# Reading an antibody interface on NmtR, substitution by substitution

Let's begin on the surface our antibody covers: a patch of helices, strands and loops on the bacterial transcriptional regulator NmtR, where acidic side chains lie among aromatic and aliphatic ones.

Here is the target: MQRPQDSELRVFHAQICQALADPTRILLLYHLADGPQTVGSLAESLGISQPTVSRHLKMLREQGMVMATRHGAAIECRLLDDRPIQALDILREVMHDNLTRRAGLVNALTDNSDIDAV

And here is our starting Fv: VH: QVQLQQSGPRLVRPSQTLSLTCAISGDSITNNYGRWSWIRQSPSRGLEWLGRTKFYFQWFNDYAVSVKSRITVNPDTSRNQFTLQLNSVTPEDTALYYCARLLRLKGKGGVLGFDYWGQGTLVTVSS VL: QSALTQPASVSGSPGQSITISCTGTSSGGVNQEYLNWYQQHPDKAPKVLLYEVSERISGVSSRFSGSKSGNTASLTISGLQAEDQADYHCSSGNDHNRTVFGGGTKLTVL

Structure prediction before any mutation:
Amino acid sequence: MQRPQDSELRVFHAQICQALADPTRILLLYHLADGPQTVGSLAESLGISQPTVSRHLKMLREQGMVMATRHGAAIECRLLDDRPIQALDILREVMHDNLTRRAGLVNALTDNSDIDAV
Amino acid sequence: QVQLQQSGPRLVRPSQTLSLTCAISGDSITNNYGRWSWIRQSPSRGLEWLGRTKFYFQWFNDYAVSVKSRITVNPDTSRNQFTLQLNSVTPEDTALYYCARLLRLKGKGGVLGFDYWGQGTLVTVSS
Amino acid sequence: QSALTQPASVSGSPGQSITISCTGTSSGGVNQEYLNWYQQHPDKAPKVLLYEVSERISGVSSRFSGSKSGNTASLTISGLQAEDQADYHCSSGNDHNRTVFGGGTKLTVL
Repeated sequence: MQRPQDSELRVFHAQICQALADPTRILLLYHLADGPQTVGSLAESLGISQPTVSRHLKMLREQGMVMATRHGAAIECRLLDDRPIQALDILREVMHDNLTRRAGLVNALTDNSDIDAV
Repeated sequence: QVQLQQSGPRLVRPSQTLSLTCAISGDSITNNYGRWSWIRQSPSRGLEWLGRTKFYFQWFNDYAVSVKSRITVNPDTSRNQFTLQLNSVTPEDTALYYCARLLRLKGKGGVLGFDYWGQGTLVTVSS
Repeated sequence: QSALTQPASVSGSPGQSITISCTGTSSGGVNQEYLNWYQQHPDKAPKVLLYEVSERISGVSSRFSGSKSGNTASLTISGLQAEDQADYHCSSGNDHNRTVFGGGTKLTVL
């Protein structure tokens, strides 16, 4: 009878789950998987303002997901760890399989209705 | 095996739009490890990356600064293909045009490079 | 915008080793994660040989090797063969993570 560690669960929630709980931050992580990019480059790619990108990158950096590095005259952000992207790819597959299963169930119910309608 | 098959006209008049299509087999255009790109080659400029389309839950495009005002890359998920549109062409746009896949590496950040290329289309821009 | 500089041509005799350089500028240097080398025979599309400076693509001969020192990457072909006669291109990401190609190097096997 072991209880879950409340402090570990709260840390996981605050750092990992909260980092991934925003579509803009998910897209930022995916773009950084291609390699380091500046705030300006990310803002251009996502079609959003640089202050918005900077705010989200600050959150990702505080949560240990990205780091800032100097490259020449510019400051670039890069992933610290690709495993959050791999987890998101798996969850995307789960979502896709759920949608496919729902479409298949609807088709099966429709086919049964057509057969019975005789 | 991945194959990229190009199609489109080989002669385009100045001021018109150059339009090429790249059909993909053996991979999905929505593969989030793939970057679907257009590259051209000429004797004077060598290989020149023009732009790409990529899919992360939605489509994103990146374009070379030199053509950014004139280029559009359009994915077509239903046909598993993508197109290049280059507006207001001039004779300086005469080149051998390729589509290619840039593959992102899994596990570490970075890219494997352009691992599959179309057969190439020599486009001439002249009156 | 970064630029990559390659020699226009190099030559060597069969069995020799040759090296092709690829040099970036201070404003857009060579990035190890994105530096690739390509071989292109006449009338063919380029074929990727190396990624991440020195990693060989599966099926590429160990005669092809890569290295980097400072802002210069090098492709070395040892045991030069007639079939190695081709154009060679380097590429890297720039400071906006867009692909930049070198000018290309024509290798002639004498």

Every structure and binding outcome here is a model's prediction, and none is measured. H: and L: mark the antibody's heavy and light chains, and residues without a prefix belong to the target. Numbering runs sequentially along each chain. Each step is made on the best design so far and compared with it.

## Step 1: H:Y56I

We start in CDR-H2 with H:Y56I, which is predicted to strengthen binding. The tyrosine rests against Y30 and H31 and hydrogen-bonds to D34 and the Y30 backbone. Isoleucine gives up those bonds and settles against L27 and Y30, while H:N32 moves its hydrogen bond from D89 to R92. Perhaps this helix face prefers a compact, nonpolar side chain. We carry the substitution forward.

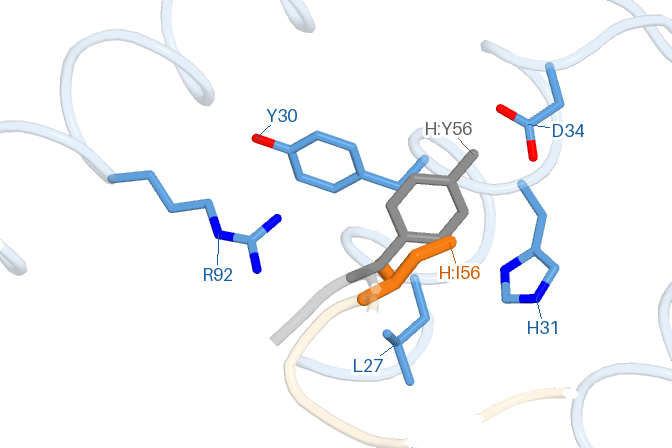
H:Y56I beside L27, Y30, H31 and D34, with the old side chain gray, the new one orange and target residues blue. Only one of the repeated predictions is pictured each time, with dashes for its possible hydrogen bonds; the text goes by what most predictions agree on, which may be fewer bonds.

## Step 2: H:Y33R

H:Y33R, in CDR-H1, leaves predicted binding about the same. Tyrosine leans on D89, and you might expect arginine to pair with that acid, but it finds no lasting partner. H:N32 also loses its bond to R92. We keep the tyrosine.

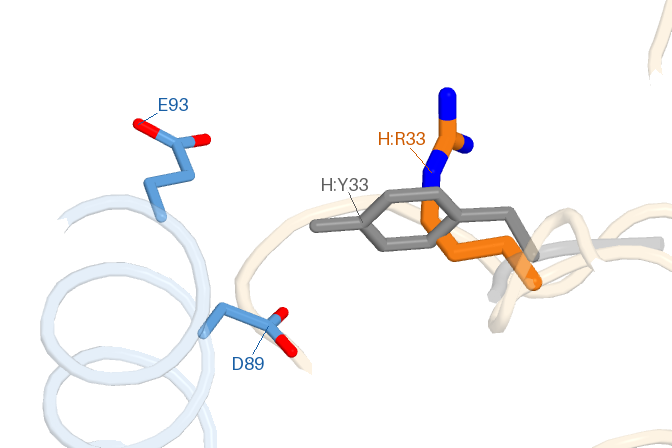
H:Y33R shown with D89 and E93.

## Step 3: H:R104F

In CDR-H3, H:R104F is expected to hurt. Arginine forms a salt bridge with D89, whereas phenylalanine lies against A33 and D34. Further along the loop, H:K108 and H:G109 let go of D82, and H:G110 loses its backbone bond to A33. A bulky, nonpolar ring may unsettle the way this loop sits, so arginine stays.

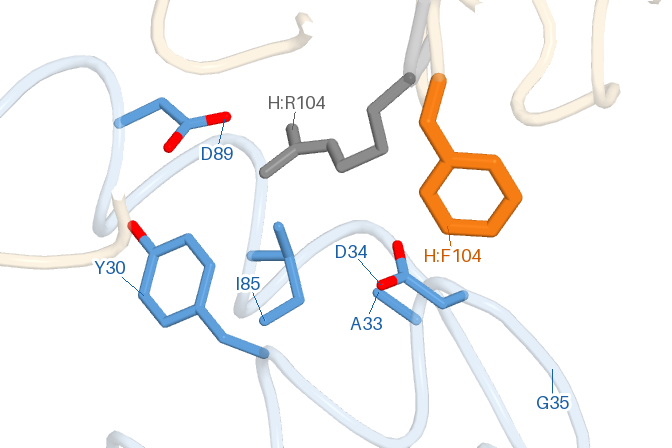
H:R104F among A33, D34, I85 and D89.

## Step 4: H:F57L and L:S27Y

With H:F57L and L:S27Y together, the antibody is predicted to bind far worse. In CDR-H2, the phenylalanine touches Y30 and R92; leucine keeps R92 but trades Y30 for L27. In CDR-L1, a backbone hydrogen bond to H71 gives way to a glancing contact. Losing the aromatic ring against Y30 is a plausible cause, although we cannot separate the two substitutions. We take neither.

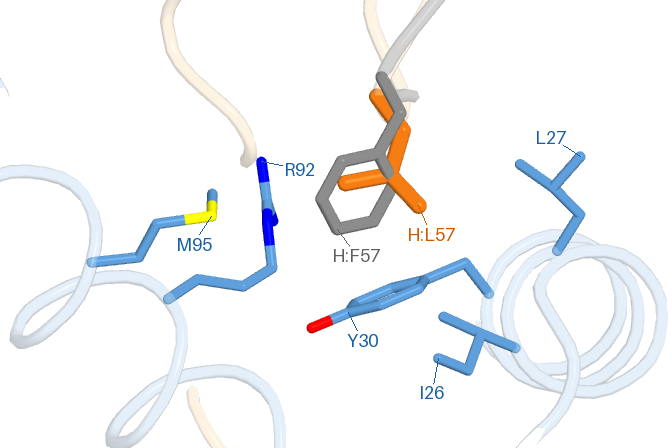
H:F57L with I26, L27, Y30 and R92.

## Step 5: H:Y33A and H:G109Y

Pairing H:Y33A with H:G109Y makes little difference to predicted binding. Alanine drops the contact with D89. In CDR-H3, tyrosine replaces glycine's backbone bond to D82 with packing against A33 and D82, and H:K108 leaves D82. Gains and losses may cancel, or both may be small. The best design so far is unchanged.

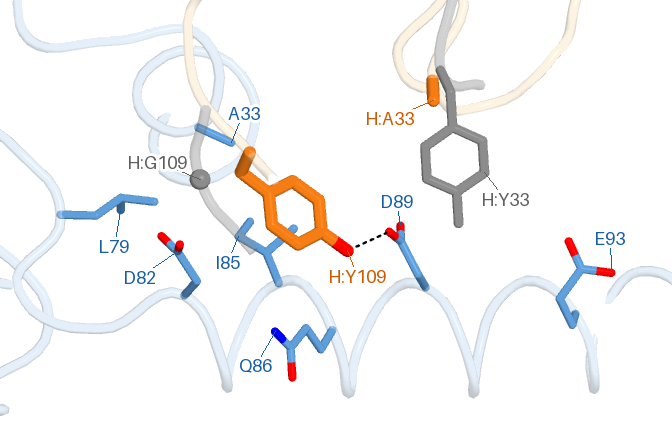
H:G109Y and H:Y33A, drawn with A33, L79, D82 and D89.

## Step 6: H:K54T

Back in CDR-H2, H:K54T is expected to neither help nor hurt. Lysine's salt bridge with D34 disappears, and threonine makes no stable contact in its place. H:R35 also pairs with D34, which may be why the loss is tolerated. We stay with lysine.

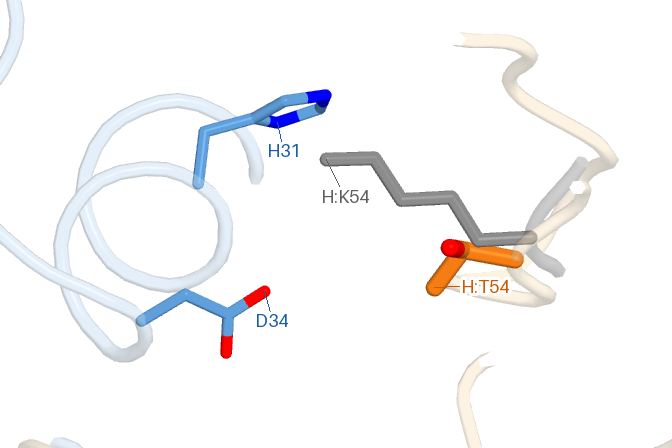
H:K54T near H31 and D34.

## Step 7: H:F60L

H:F60L, in the same loop, is predicted to impair binding severely. Phenylalanine spans L27, H31 and L46, while leucine only grazes H31. Notice that both side chains are hydrophobic. With just one substitution in play, we can infer that this spot needs the reach and broad face of the ring, which we retain.

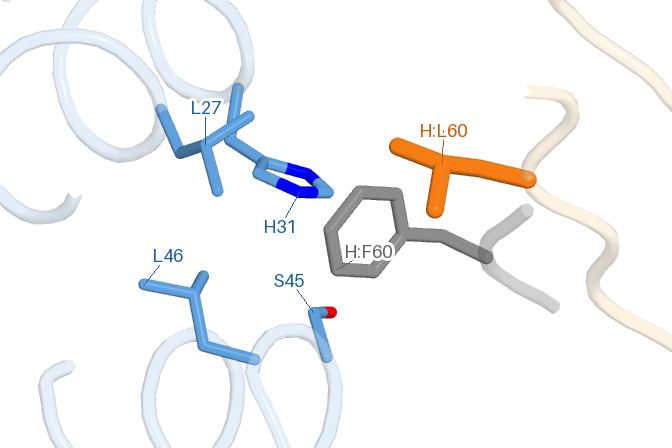
H:F60L with L27, H31, S45 and L46.

## Step 8: H:I56H and L:D95N

The combination of H:I56H and L:D95N is predicted to weaken binding. Histidine holds on to Y30 but loses isoleucine's contact with L27. In CDR-L3, asparagine preserves the backbone bond and packing with T38 and adds a contact with E76. Elsewhere, the salt bridge from H:R104 to D89 breaks. This step alone cannot tell us which substitution is responsible, and we set the pair aside.

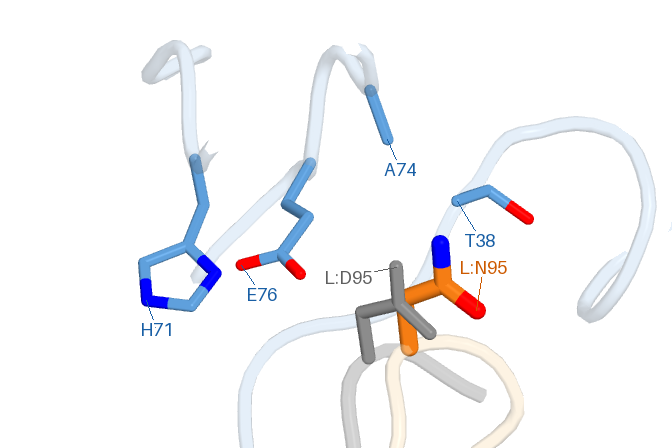
L:D95N with T38, H71, A74 and E76.

## Step 9: H:R35Y and L:Y34L

When we combine H:R35Y in CDR-H1 with L:Y34L in CDR-L1, predicted binding holds roughly steady. The new heavy-chain tyrosine still lies against D34, offering a hydrogen bond where arginine offers a salt bridge. The light-chain contact shifts from G35 and P36 to D34. That acid seems able to accept a neutral partner, but neither substitution goes forward.

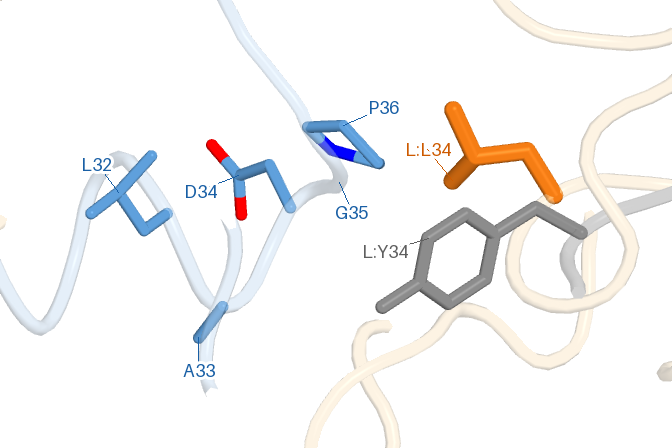
L:Y34L alongside D34, G35 and P36.

## Step 10: L:D95N

On its own, L:D95N is predicted to improve binding. The T38 contacts survive, and asparagine now both touches and hydrogen-bonds to E76. Aspartate and asparagine are nearly the same size, so the likely explanation is that a neutral donor suits this glutamate better than another negative charge does. This also points to H:I56H as the liability in step 8. The best design so far now carries H:Y56I and L:D95N.

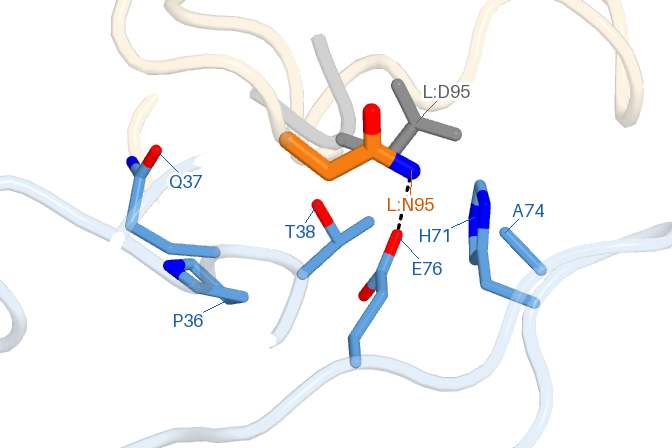
L:D95N amid Q37, T38, A74 and E76.

## Step 11: H:G109I and L:Y34I

A design with H:G109I and L:Y34I is predicted to bind about equally well. The heavy-chain isoleucine meets L79 and D82, in place of glycine's backbone bond. The light-chain isoleucine only brushes D34 and G35, where tyrosine makes fuller contact, and H:K54 loses its salt bridge. One change could be offsetting the other; we adopt neither.

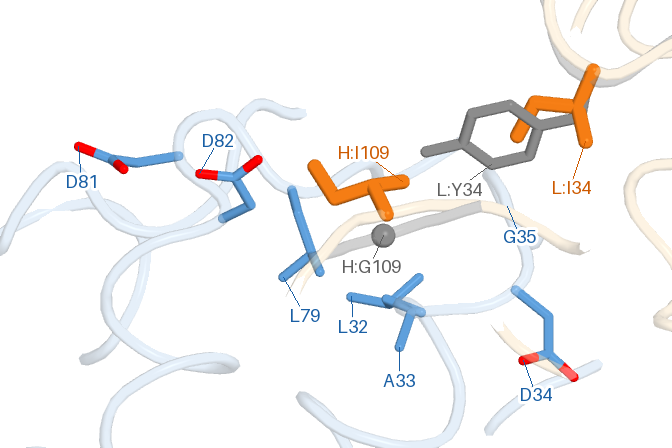
H:G109I and L:Y34I with D34, G35, L79 and D82.

## Step 12: H:R104N and L:S26N

H:R104N plus L:S26N has no clear effect on predicted binding. H:N104 gives up the D89 salt bridge but hydrogen-bonds to D34 and the A33 backbone. The CDR-L1 substitution merely exchanges a faint contact with H71 for one with G72. Compare this with step 3: the heavy-chain position seems able to do without a charge if its side chain can still make polar contacts. We leave both positions as they are.

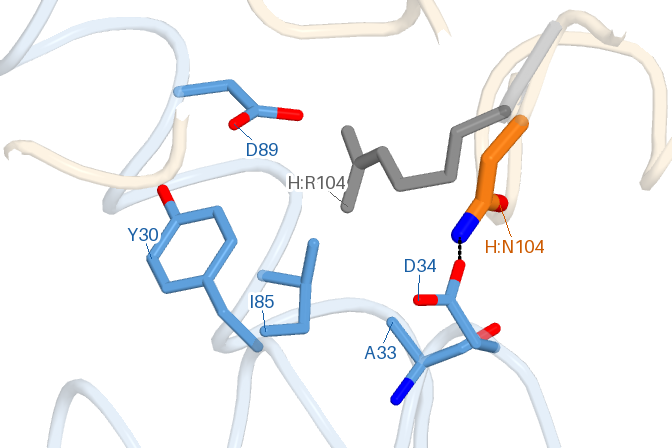
H:R104N with Y30, A33, D34 and D89.

## Step 13: L:S26G

Predicted binding is essentially unmoved by L:S26G. Serine hardly reaches H71, and glycine has no persistent contact, so there is apparently little to lose at this edge of the interface. Serine remains.

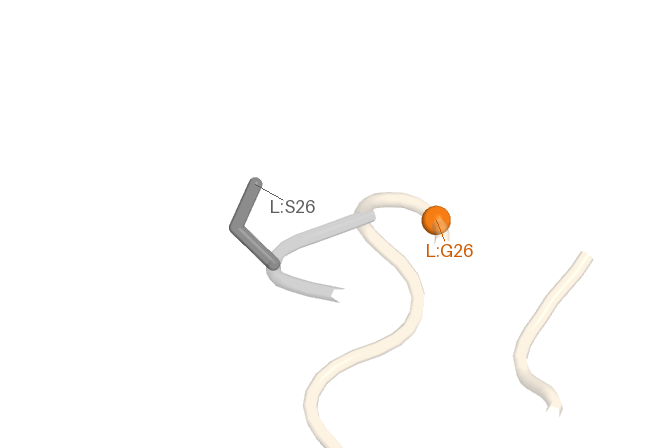
L:S26G, with the old binder laid onto the new pose and no target residue near enough to draw.

## Step 14: H:G109V and H:G113Y

Two CDR-H3 substitutions, H:G109V and H:G113Y, are together expected to help. Valine exchanges glycine's backbone bond to D82 for packing across A33, L79, D81 and D82. H:Y113, like the glycine it replaces, makes no consistent contact with the target. Meanwhile H:N32 and H:Y33 gain hydrogen bonds to D89 as H:R104 releases it.

It is tempting to credit valine, but H:Y113 could be shaping the loop, and no variant separates them. Remember, too, that tyrosine and isoleucine in place of H:G109 add packing without a net predicted gain in their own pairings. We keep both substitutions.

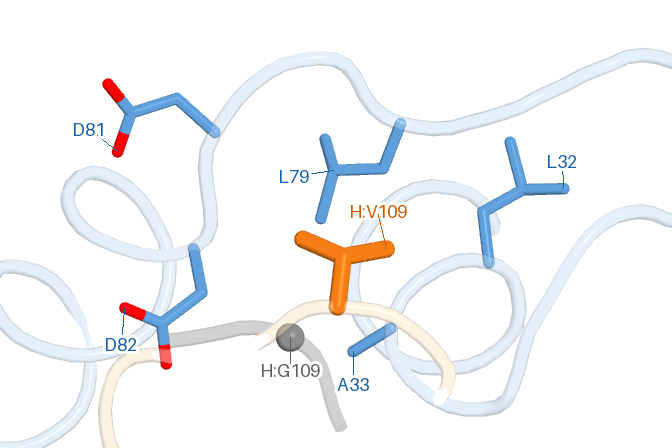
H:G109V with A33, L79, D81 and D82.

## The resulting design

Our best design overall carries H:Y56I, H:G109V, H:G113Y and L:D95N. It is predicted to bind far better than the start, and its interface is modelled with confidence.

Here is its sequence: VH: QVQLQQSGPRLVRPSQTLSLTCAISGDSITNNYGRWSWIRQSPSRGLEWLGRTKFIFQWFNDYAVSVKSRITVNPDTSRNQFTLQLNSVTPEDTALYYCARLLRLKGKVGVLYFDYWGQGTLVTVSS VL: QSALTQPASVSGSPGQSITISCTGTSSGGVNQEYLNWYQQHPDKAPKVLLYEVSERISGVSSRFSGSKSGNTASLTISGLQAEDQADYHCSSGNNHNRTVFGGGTKLTVL

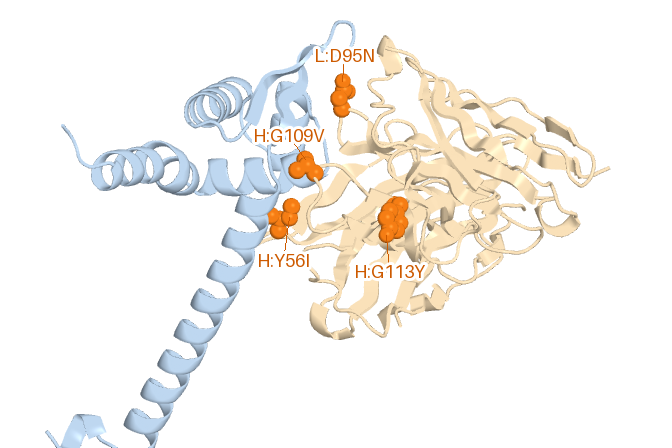
The whole final complex, with the target pale blue, the antibody pale orange and side chains that differ from the start as orange spheres.

## What NmtR wants from a binder

So what should you take away? The predictions favor a hydrophobic CDR-H2 against the helix bearing L27, Y30 and H31. That means an aromatic ring at H:F60, probably another at H:F57, and a compact aliphatic side chain at H:I56. In CDR-L3 they favor a neutral hydrogen-bond donor, L:N95, facing E76 with its backbone bonded to T38. In CDR-H3 they favor a polar residue such as H:R104, and the pairing of H:V109, against A33 and L79, with H:Y113.

The contacts of H:Y33, H:R35 and H:K54 with the target's acids look more negotiable, as do L:S26 and L:Y34, though some of that evidence comes from paired substitutions. What the predictions discourage is shrinking the CDR-H2 phenylalanines, replacing H:I56 with a polar ring, putting a nonpolar ring in place of H:R104, or setting an acid next to E76.